A surface that mixes oily side chains with charges of both signs is awkward to bind: a partner has to cover the greasy patches without stranding any charge away from water. This site on a DUF4258 domain-containing protein poses that problem, with aromatic and aliphatic strands beside glutamates and an arginine-rich tail. Our binder is a nanobody, numbered sequentially along its chain. However plausible they look, all structures and binding effects here are computed, not measured.

Target: MKIVSFTKHAERMLVERKLRKEVIEDIVAQPEWTETGEGDIWYAFKRLEKRILRVVVKGNNPSTVITVYFDRRLR

Starting nanobody: EVQLVESGGGTVQPGGSLRLSCEVSGTSILILYSGWDRQAPGKQRELVATIISGITTKYADSVKGRFAISRDKDKNTVYLEMNNLKPEDTAVYYCDVFWFDWRREALKHSWGQGTQVTVSS

Computed backbone of the complex, before any changes:
């Protein structure tokens, strides 16, 4: 059973970006690609139309979404 | 908060090389991407290179093949190796980081004070 939670900040970013939690949960479960970060941080990436969404995740089952944003440096 | 200190600039002849360093210090920070911008006199600031998540890199067309960006995760330091330098590379080079502030739970973007690179005969 996968456990994905969201920080208060991440929830605010979802509202601002008009993104649903279910979409982010699916991306965390099946990202287009990932990269490792420091410690137990990792990044899930998904192309949404013409932009790339980066999901900053702490831990793996349980996972916590720390923030989300559209990465301007990636094409 | 976060502080960025650039170093390694200087004056070199055309064809020369320099290595810029940007030491990023602070507590409760998560660096998401970092890079280098430059601004020549009378010109607009332009992106030179960026490194995303430690391995993915992007470069301005004018520096591809000559410049290499890298990051030392242990020291929170970003490097720009600059080779085959040309007079057109003369500029103030600014380090930047895009980061998450764990304490304030906010995304932030910060720049350093800049380091001068001069390429002249």
């Amino acid at each position: 059973m996968k456990i994905v939670s969201f920080t208060k900040h991440a929830e605010r970013m979802l509202v601002e970006r008009k993104l649903r939690k279910e979409v982010i949960e699916d991306i965390v479960a099946q990202p287009e690609w990932t990269e490792t970060g420091e410690g137990d941080i990792w990044y899930a990436f998904k192309r949404l139309e013409k932009r790339i969404l980066r999901v900053v995740v702490k831990g793996n089952n349980p996972s916590t979404v720390i923030t989300v944003y559209f990465d301007r440096r990636l094409r | 908060e976060v502080q960025l200190v650039e170093s390694g600039g200087g004056t070199v002849q055309p064809g020369g090389s320099l290595r810029l360093s940007c030491e990023v210090s602070g507590t409760s920070i998560l660096i998401l991407y970092s890079g280098w911008d430059r601004q020549a006199p009378g010109k607009q600031r332009e992106l030179v290179a960026t490194i995303i998540s430690g391995i993915t890199t992007k470069y301005a067309d004018s520096v591809k093949g000559r410049f290499a960006i890298s990051r030392d995760k242990d020291k929170n330091t970003v490097y720009l190796e600059m080779n085959n330098l040309k007079p057109e590379d003369t500029a103030v080079y600014y380090c930047d980081v895009f980061w998450f502030d764990w304490r304030r739970e906010a995304l932030k973007h910060s720049w350093g004070q800049g380091t001068q690179v001069t390429v002249s005969s």

Each design modifies the current lead, initially this starting sequence, and is compared with it.

## Design 1: F98L+F100N

In the binder's CDR3, Phe98 rests on target Tyr69, and Phe100 on target His9, Ile66 and Thr67. F98L+F100N is predicted to weaken affinity greatly. No reliable pose emerges. Losing both rings may strip too much hydrophobic surface, though their separate effects are unknown.

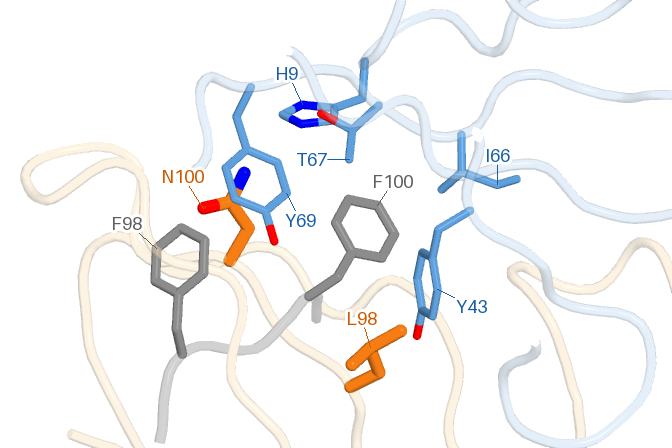
F98L+F100N near target His9, Ile66, Thr67 and Tyr69, with old side chains gray, new ones orange and target residues blue. Here and below, any dashes link polar atoms that lie close in one sampled model; the text goes by what most predictions agree on, which may be fewer bonds.

## Design 2: L30I+T56I

The binder's Leu30, in CDR1, touches target Ile41, while Thr56, in CDR2, hydrogen-bonds to target Glu35. For this binder, L30I+T56I hinders predicted binding. Ile30 keeps Ile41 and adds target Tyr43. Ile56 meets target Trp33 and Leu74 but has no hydroxyl for Glu35, a loss the extra packing may not repay.

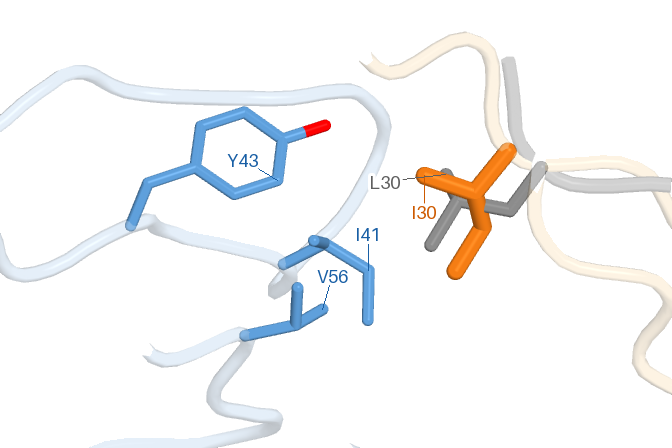
L30I beside target Ile41, Tyr43 and Val56.

## Design 3: I52D+L107Y

Binder Ile52 in CDR2 lies against target Leu74, and Leu107 in CDR3 against target Tyr69. The computed verdict on I52D+L107Y is a badly impaired binder. It has no convincing pose, but an aspartate could be repelled by the target's nearby Glu35 and Asp71, and tyrosine may be too bulky.

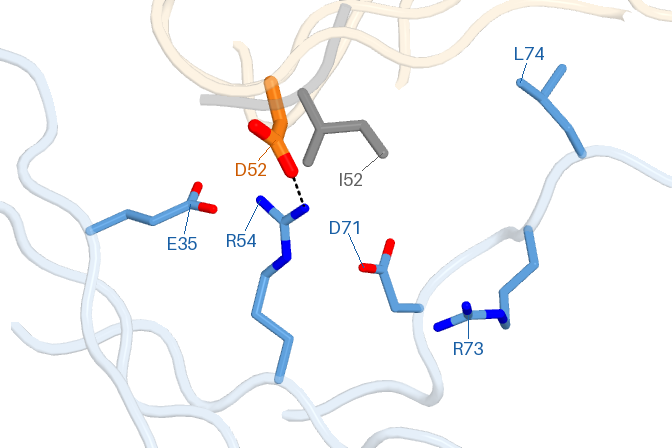
I52D among target Glu35, Arg54, Asp71 and Leu74.

## Design 4: L32F+L107I

The binder's Leu32, in CDR1, nestles against target Tyr43, Arg54 and Tyr69, and its backbone hydrogen-bonds to Arg54. Leu107 shares Tyr69. L32F+L107I is strongly unfavorable for predicted binding. The complex cannot be placed with confidence. Both replacements are hydrophobic, so shape is the likelier problem.

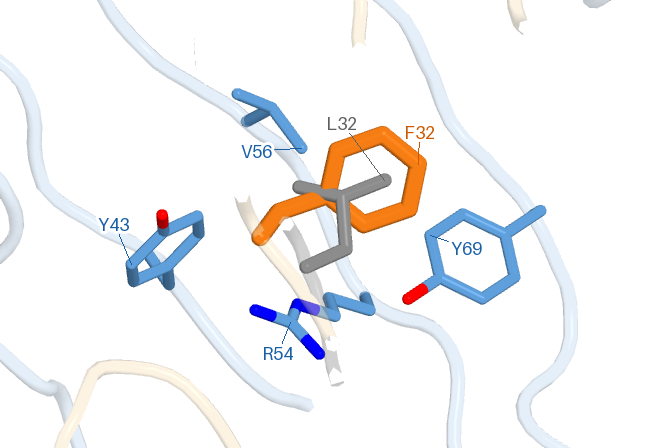
L32F facing target Tyr43, Arg54, Val56 and Tyr69.

## Design 5: T50N+I52V

In CDR2, Thr50 touches and hydrogen-bonds to target Arg73, while Ile52 covers target Leu74. The expected effect of T50N+I52V is much weaker binding. With no dependable pose, there are no contacts to explain why such modest changes cost so much.

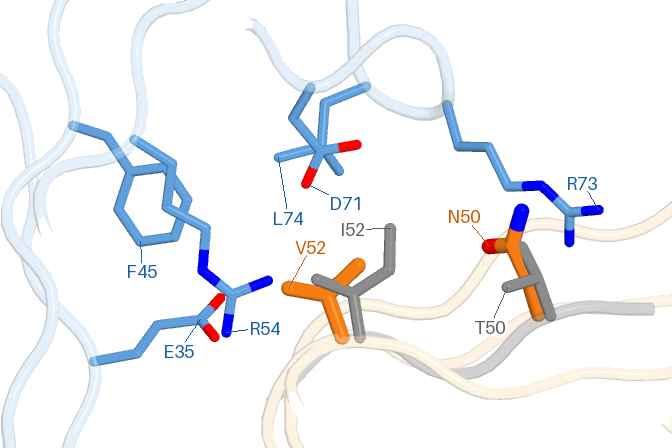
T50N+I52V near target Arg54, Asp71, Arg73 and Leu74.

## Design 6: L107T+H109Y

Binder Leu107 leans on target Tyr69, and neighboring His109 only grazes target Arg73. L107T+H109Y seems, in the model, to hurt binding. Thr107 touches target Thr67 instead of Tyr69, and Tyr109 adds little. The binder's Leu32 and Phe100 lose their contacts with target Tyr43 and Thr67, respectively, suggesting looser packing overall.

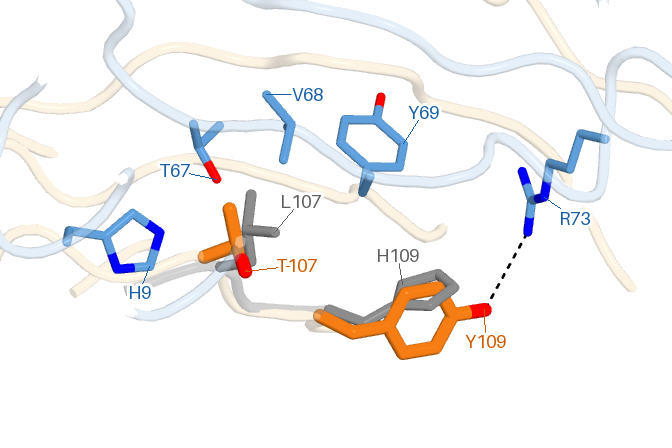
L107T+H109Y with target Thr67, Tyr69 and Arg73.

## Design 7: L30R+L107Y

These two binder leucines sit on target Ile41 and Tyr69, respectively. L30R+L107Y sharply weakens predicted affinity, leaving no trustworthy pose. Arginine would bring charge to an oily contact, but Tyr107 also appeared in design 3, so either could be responsible.

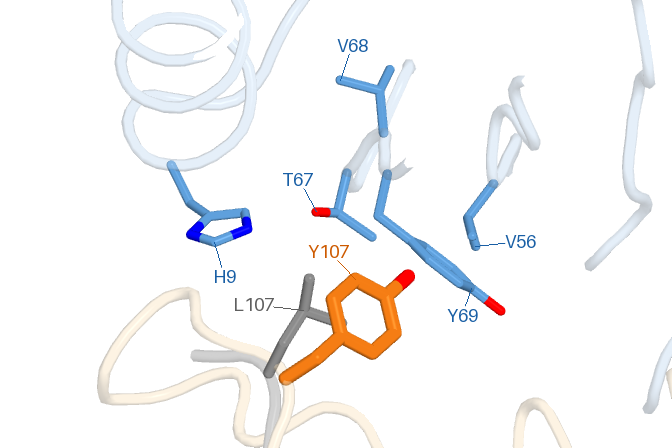
L107Y laid onto the earlier design's pose, near target His9, Thr67 and Tyr69.

## Design 8: Y33E+I55T

The binder's Tyr33, in CDR1, lies against target Arg73, while Ile55 in CDR2 has no steady partner. For this binder, Y33E+I55T is predicted to help binding, and it becomes the current lead.

Glu33 forms a salt bridge with target Arg54 and a hydrogen bond with target Tyr69, despite sitting near the like-charged target Asp71. Thr55 just brushes target Glu35. Binder Ile52 gains a backbone hydrogen bond to Arg54, and Lys58 trades target Leu74 for a bond to Arg73's backbone. The new charge pair is a plausible source of the gain, though the substitutions are not separated.

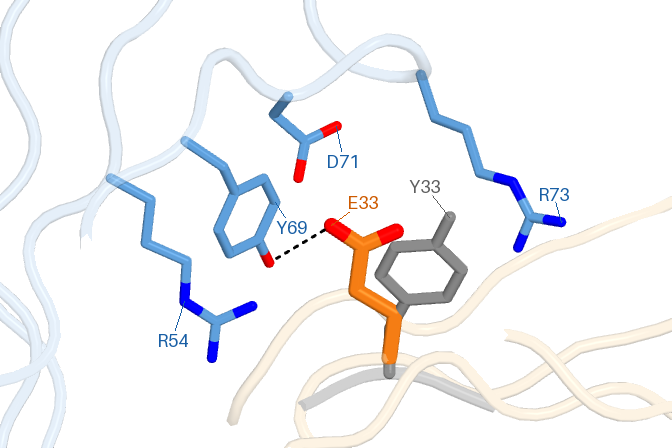
Y33E among target Arg54, Tyr69, Asp71 and Arg73.

## Design 9: I52R+S53T

Binder Ile52 now touches target Arg73 and Leu74 alongside its backbone bond to Arg54, and Ser53 hydrogen-bonds to target Glu35. The modelled verdict on I52R+S53T is a severely impaired binder. Arg52 reaches target Phe45 and pairs with Asp71, while Thr53 bonds to Glu35 and Arg54. However, binder Glu33 loses both Arg54 and Tyr69, which the new contacts may not offset.

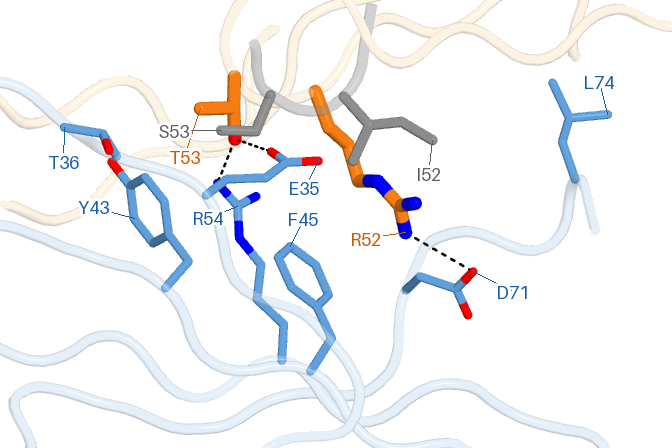
I52R+S53T with target Glu35, Tyr43, Phe45, Arg54 and Asp71.

## Design 10: I52R+T57N

The same Ile52, on target Arg73 and Leu74, changes along with Thr57, a CDR2 residue with no lasting contact. I52R+T57N is unfavorable for computed binding. The pose shifts, and Asn57 finds no partner. Arg52 pairs with target Asp71 but crowds the positive Arg54, while binder Leu32 loses target Tyr43 and Arg54. One salt bridge may not cover those costs.

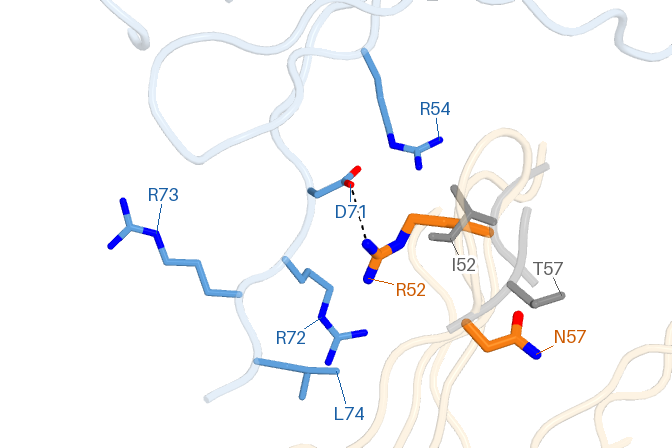
I52R+T57N near target Arg54, Asp71, Arg73 and Leu74.

## Design 11: L32A+K58L

Binder Leu32 fits against target Tyr43, Arg54 and Tyr69, and Lys58 in CDR2 bonds to the backbone of target Arg73. The predicted effect of L32A+K58L is far weaker binding, with no credible pose. Alanine probably leaves a gap between the tyrosines, and leucine cannot supply lysine's hydrogen bond.

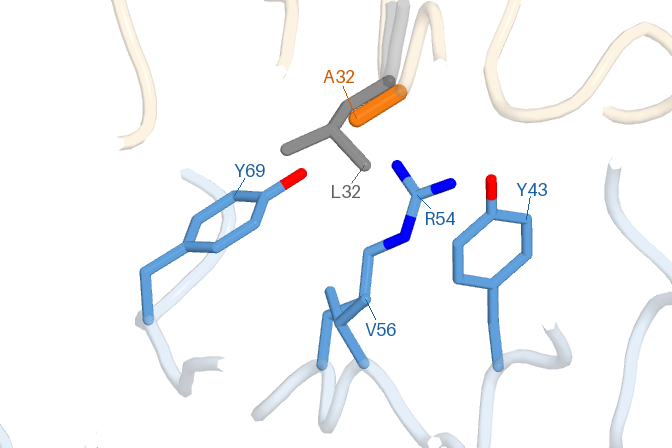
L32A laid onto the earlier design's pose, facing target Tyr43, Arg54 and Tyr69.

## Design 12: I52T+S53G

Binder Ile52 contacts target Arg54, Arg73 and Leu74, and Ser53 holds target Glu35. I52T+S53G appears to hurt modelled binding. Thr52 touches target Phe45 instead, Gly53 makes only glancing contact, and binder Thr50 loses its bond to Arg73. Salt bridges form elsewhere, but perhaps cannot make up for CDR2's lost hydrogen bonds.

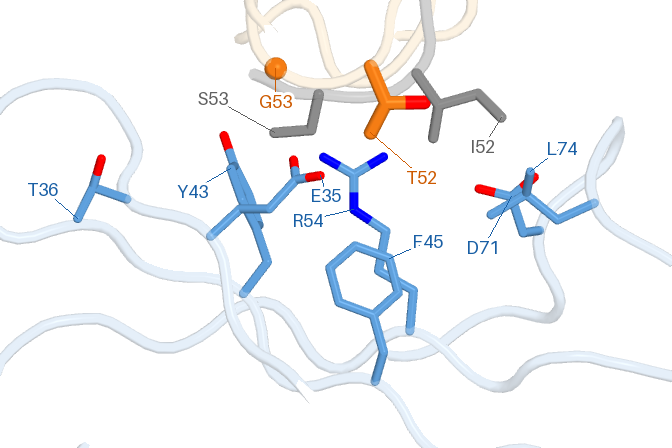
I52T+S53G near target Glu35, Phe45, Arg54 and Leu74.

## Design 13: I52R+F98L

Here Ile52, beside target Arg54, Arg73 and Leu74, changes together with Phe98, the binder's ring on target Tyr69. I52R+F98L improves predicted affinity for the target. It becomes the current lead, retaining Y33E+I55T.

The pose shifts, and Arg52 bridges both target Glu35 and Asp71 while lying against Phe45 and Arg54. Leu98 still covers Tyr69. Binder Glu33 leaves Arg54 and Tyr69 for target Arg72, and Leu32 gains target Val56. Engaging both acids, which Arg52 does not do in designs 9 and 10, may outweigh repulsion from Arg54. Both substitutions have appeared in losing designs, so the combination seems to matter.

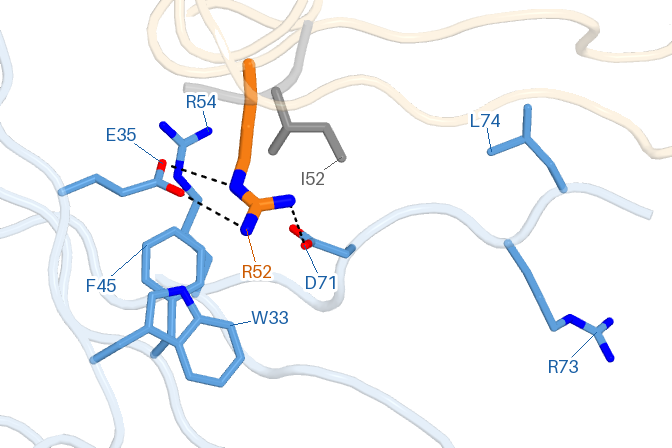
I52R among target Glu35, Phe45, Arg54 and Asp71.

## Design 14: G35E+R52M

The binder's Gly35, in CDR1, scarcely reaches target Arg72, while Arg52 links target Glu35 and Asp71. For this binder, G35E+R52M greatly hinders predicted binding. The new glutamate pairs with target Arg73, and binder Glu33 returns from Arg72 to target Arg54. Met52 merely touches Arg54, suggesting that a long side chain without charge cannot replace arginine.

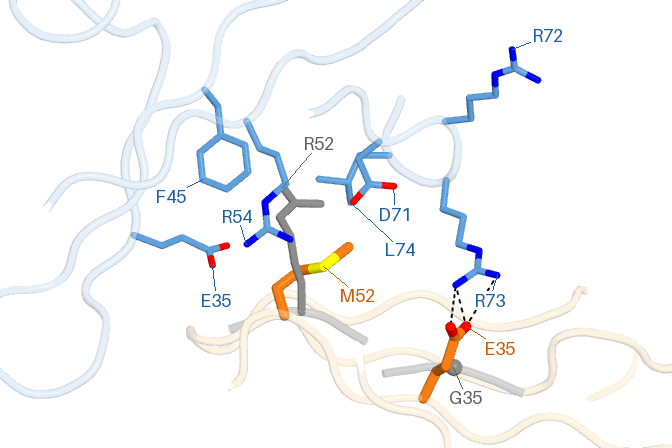
G35E+R52M with target Glu35, Arg54, Asp71, Arg72 and Arg73.

## Design 15: R52T+K58N

Binder Arg52 and Lys58 both pair with target Asp71. Arg52 also holds target Glu35, and Lys58 contacts Leu74 and Arg72's backbone. The computed verdict on R52T+K58N is a heavily impaired binder. Thr52 hydrogen-bonds to Glu35, Asn58 is barely engaged, and binder Asp61 lets go of target Arg75. Removing both positive partners of Asp71 probably loosens the target's tail.

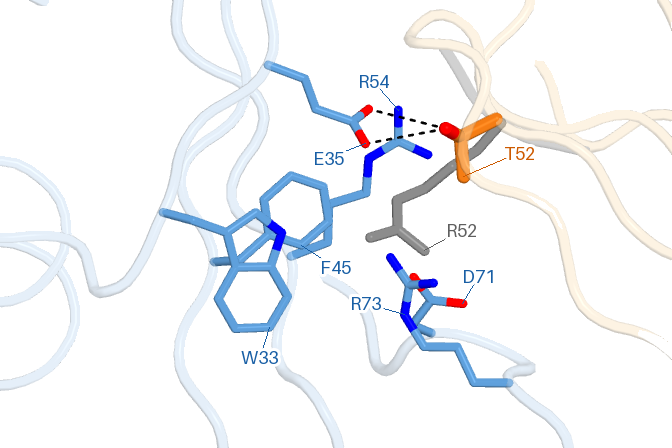
R52T near target Glu35, Phe45, Arg54 and Asp71.

## Design 16: T50W+L98R

Binder Thr50 now only skims target Arg72 and Leu74, while Leu98 rests on target Tyr69. T50W+L98R is unfavorable for predicted binding. Trp50 covers Leu74, and Arg98 keeps Tyr69 while bonding to target Phe70's backbone. Yet binder Lys58 loses its salt bridge with target Asp71, possibly displaced by the bulky tryptophan.

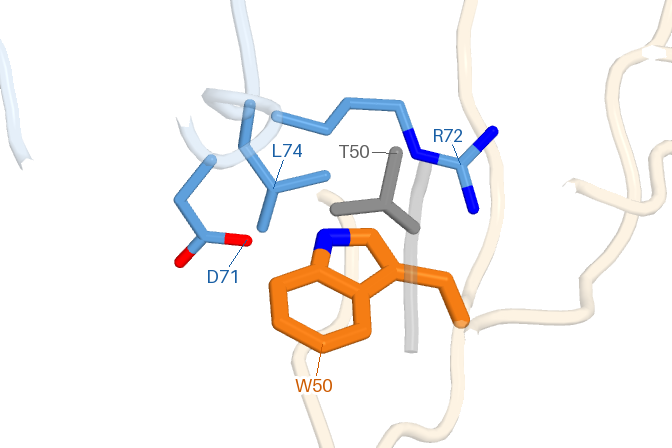
T50W beside target Asp71, Arg72 and Leu74.

## Design 17: R52K+A106E

Binder Arg52 spans target Glu35 and Asp71, and Ala106 in CDR3 lightly touches target His9. The expected effect of R52K+A106E is much weaker binding. Lys52 keeps Asp71 but loses Glu35 and the packing on target Phe45, while Glu106 gains nothing. Lysine's compact amine likely cannot match arginine's broad, flat guanidinium group, although the added acid may contribute too.

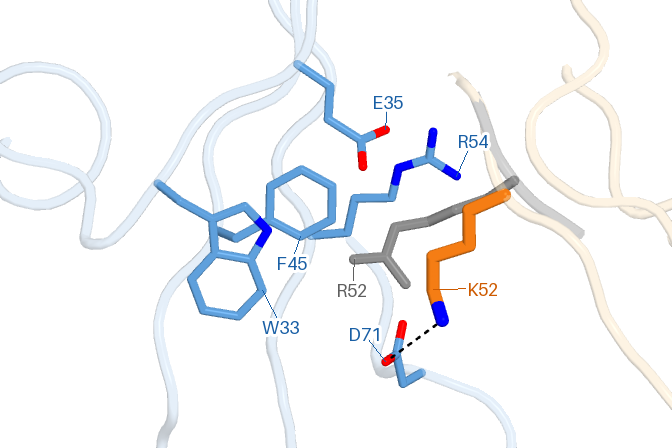
R52K with target Glu35, Phe45, Arg54 and Asp71.

## Design 18: S53K+L107I

Binder Ser53 hydrogen-bonds to target Glu35, and Leu107 sits on target Tyr69. S53K+L107I seems to hurt computed binding substantially. Despite its charge, Lys53 bonds to target Thr36 rather than Glu35. Ile107 keeps Tyr69, but binder Asp61 loses target Arg75. Lysine may be too long for serine's role, though Ile107 also featured in design 4.

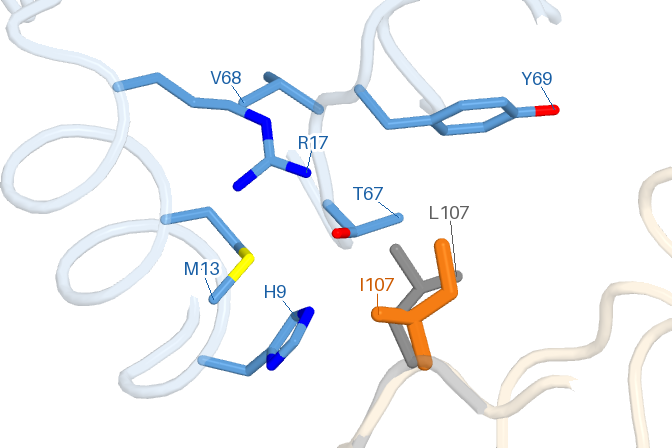
L107I near target His9, Thr67 and Tyr69.

## Design 19: L30G+G35H

Binder Leu30 covers target Ile41, and Gly35 hardly contacts target Arg72. L30G+G35H is predicted to weaken affinity drastically. No firm pose is found. Glycine would remove a hydrophobic contact, and histidine may not fit where there was no side chain.

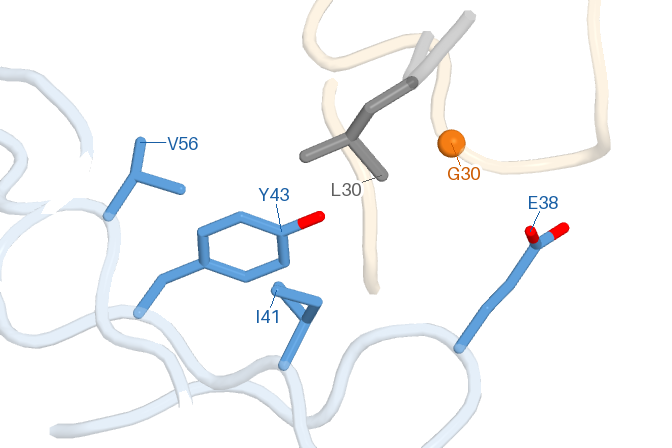
L30G laid onto the earlier design's pose, near target Glu38, Ile41 and Tyr43.

## What this target wants

The best overall is design 13, carrying Y33E+I52R+I55T+F98L. It is predicted to bind far better than the start, with moderate confidence in the interface.

Final nanobody: EVQLVESGGGTVQPGGSLRLSCEVSGTSILILESGWDRQAPGKQRELVATIRSGTTTKYADSVKGRFAISRDKDKNTVYLEMNNLKPEDTAVYYCDVLWFDWRREALKHSWGQGTQVTVSS

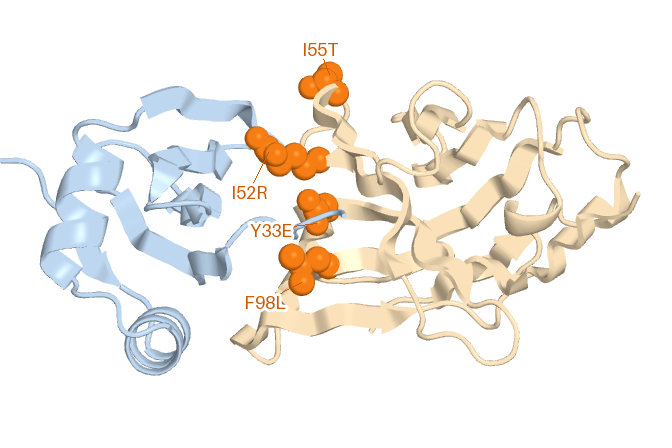
The final complex, with the target pale blue, the binder pale orange and side chains that differ from the start as orange spheres.

The predictions favor hydrophobic cover for the target's strands. Binder leucines at 30, 32, 98 and 107 cover Ile41, Tyr43, Val56 and Tyr69, while Phe100 and Trp102 share Ile66. Every design that replaces Leu30, Leu32 or Leu107 fares worse, even with another hydrophobic residue.

Beside that patch, they favor precisely placed charges. Binder Arg52 spans target Glu35 and Asp71, Lys58 reinforces Asp71, and Glu33 and Asp96 meet target Arg72. Small hydroxyl side chains at binder positions 53 and 56 suit target Glu35.

They argue against resizing those leucines, removing the hydroxyls, filling in binder Gly35, or replacing Arg52 once it holds both acids, even with lysine. Because substitutions come in pairs, these preferences remain inferences, and a new salt bridge is best judged alongside the contacts it displaces.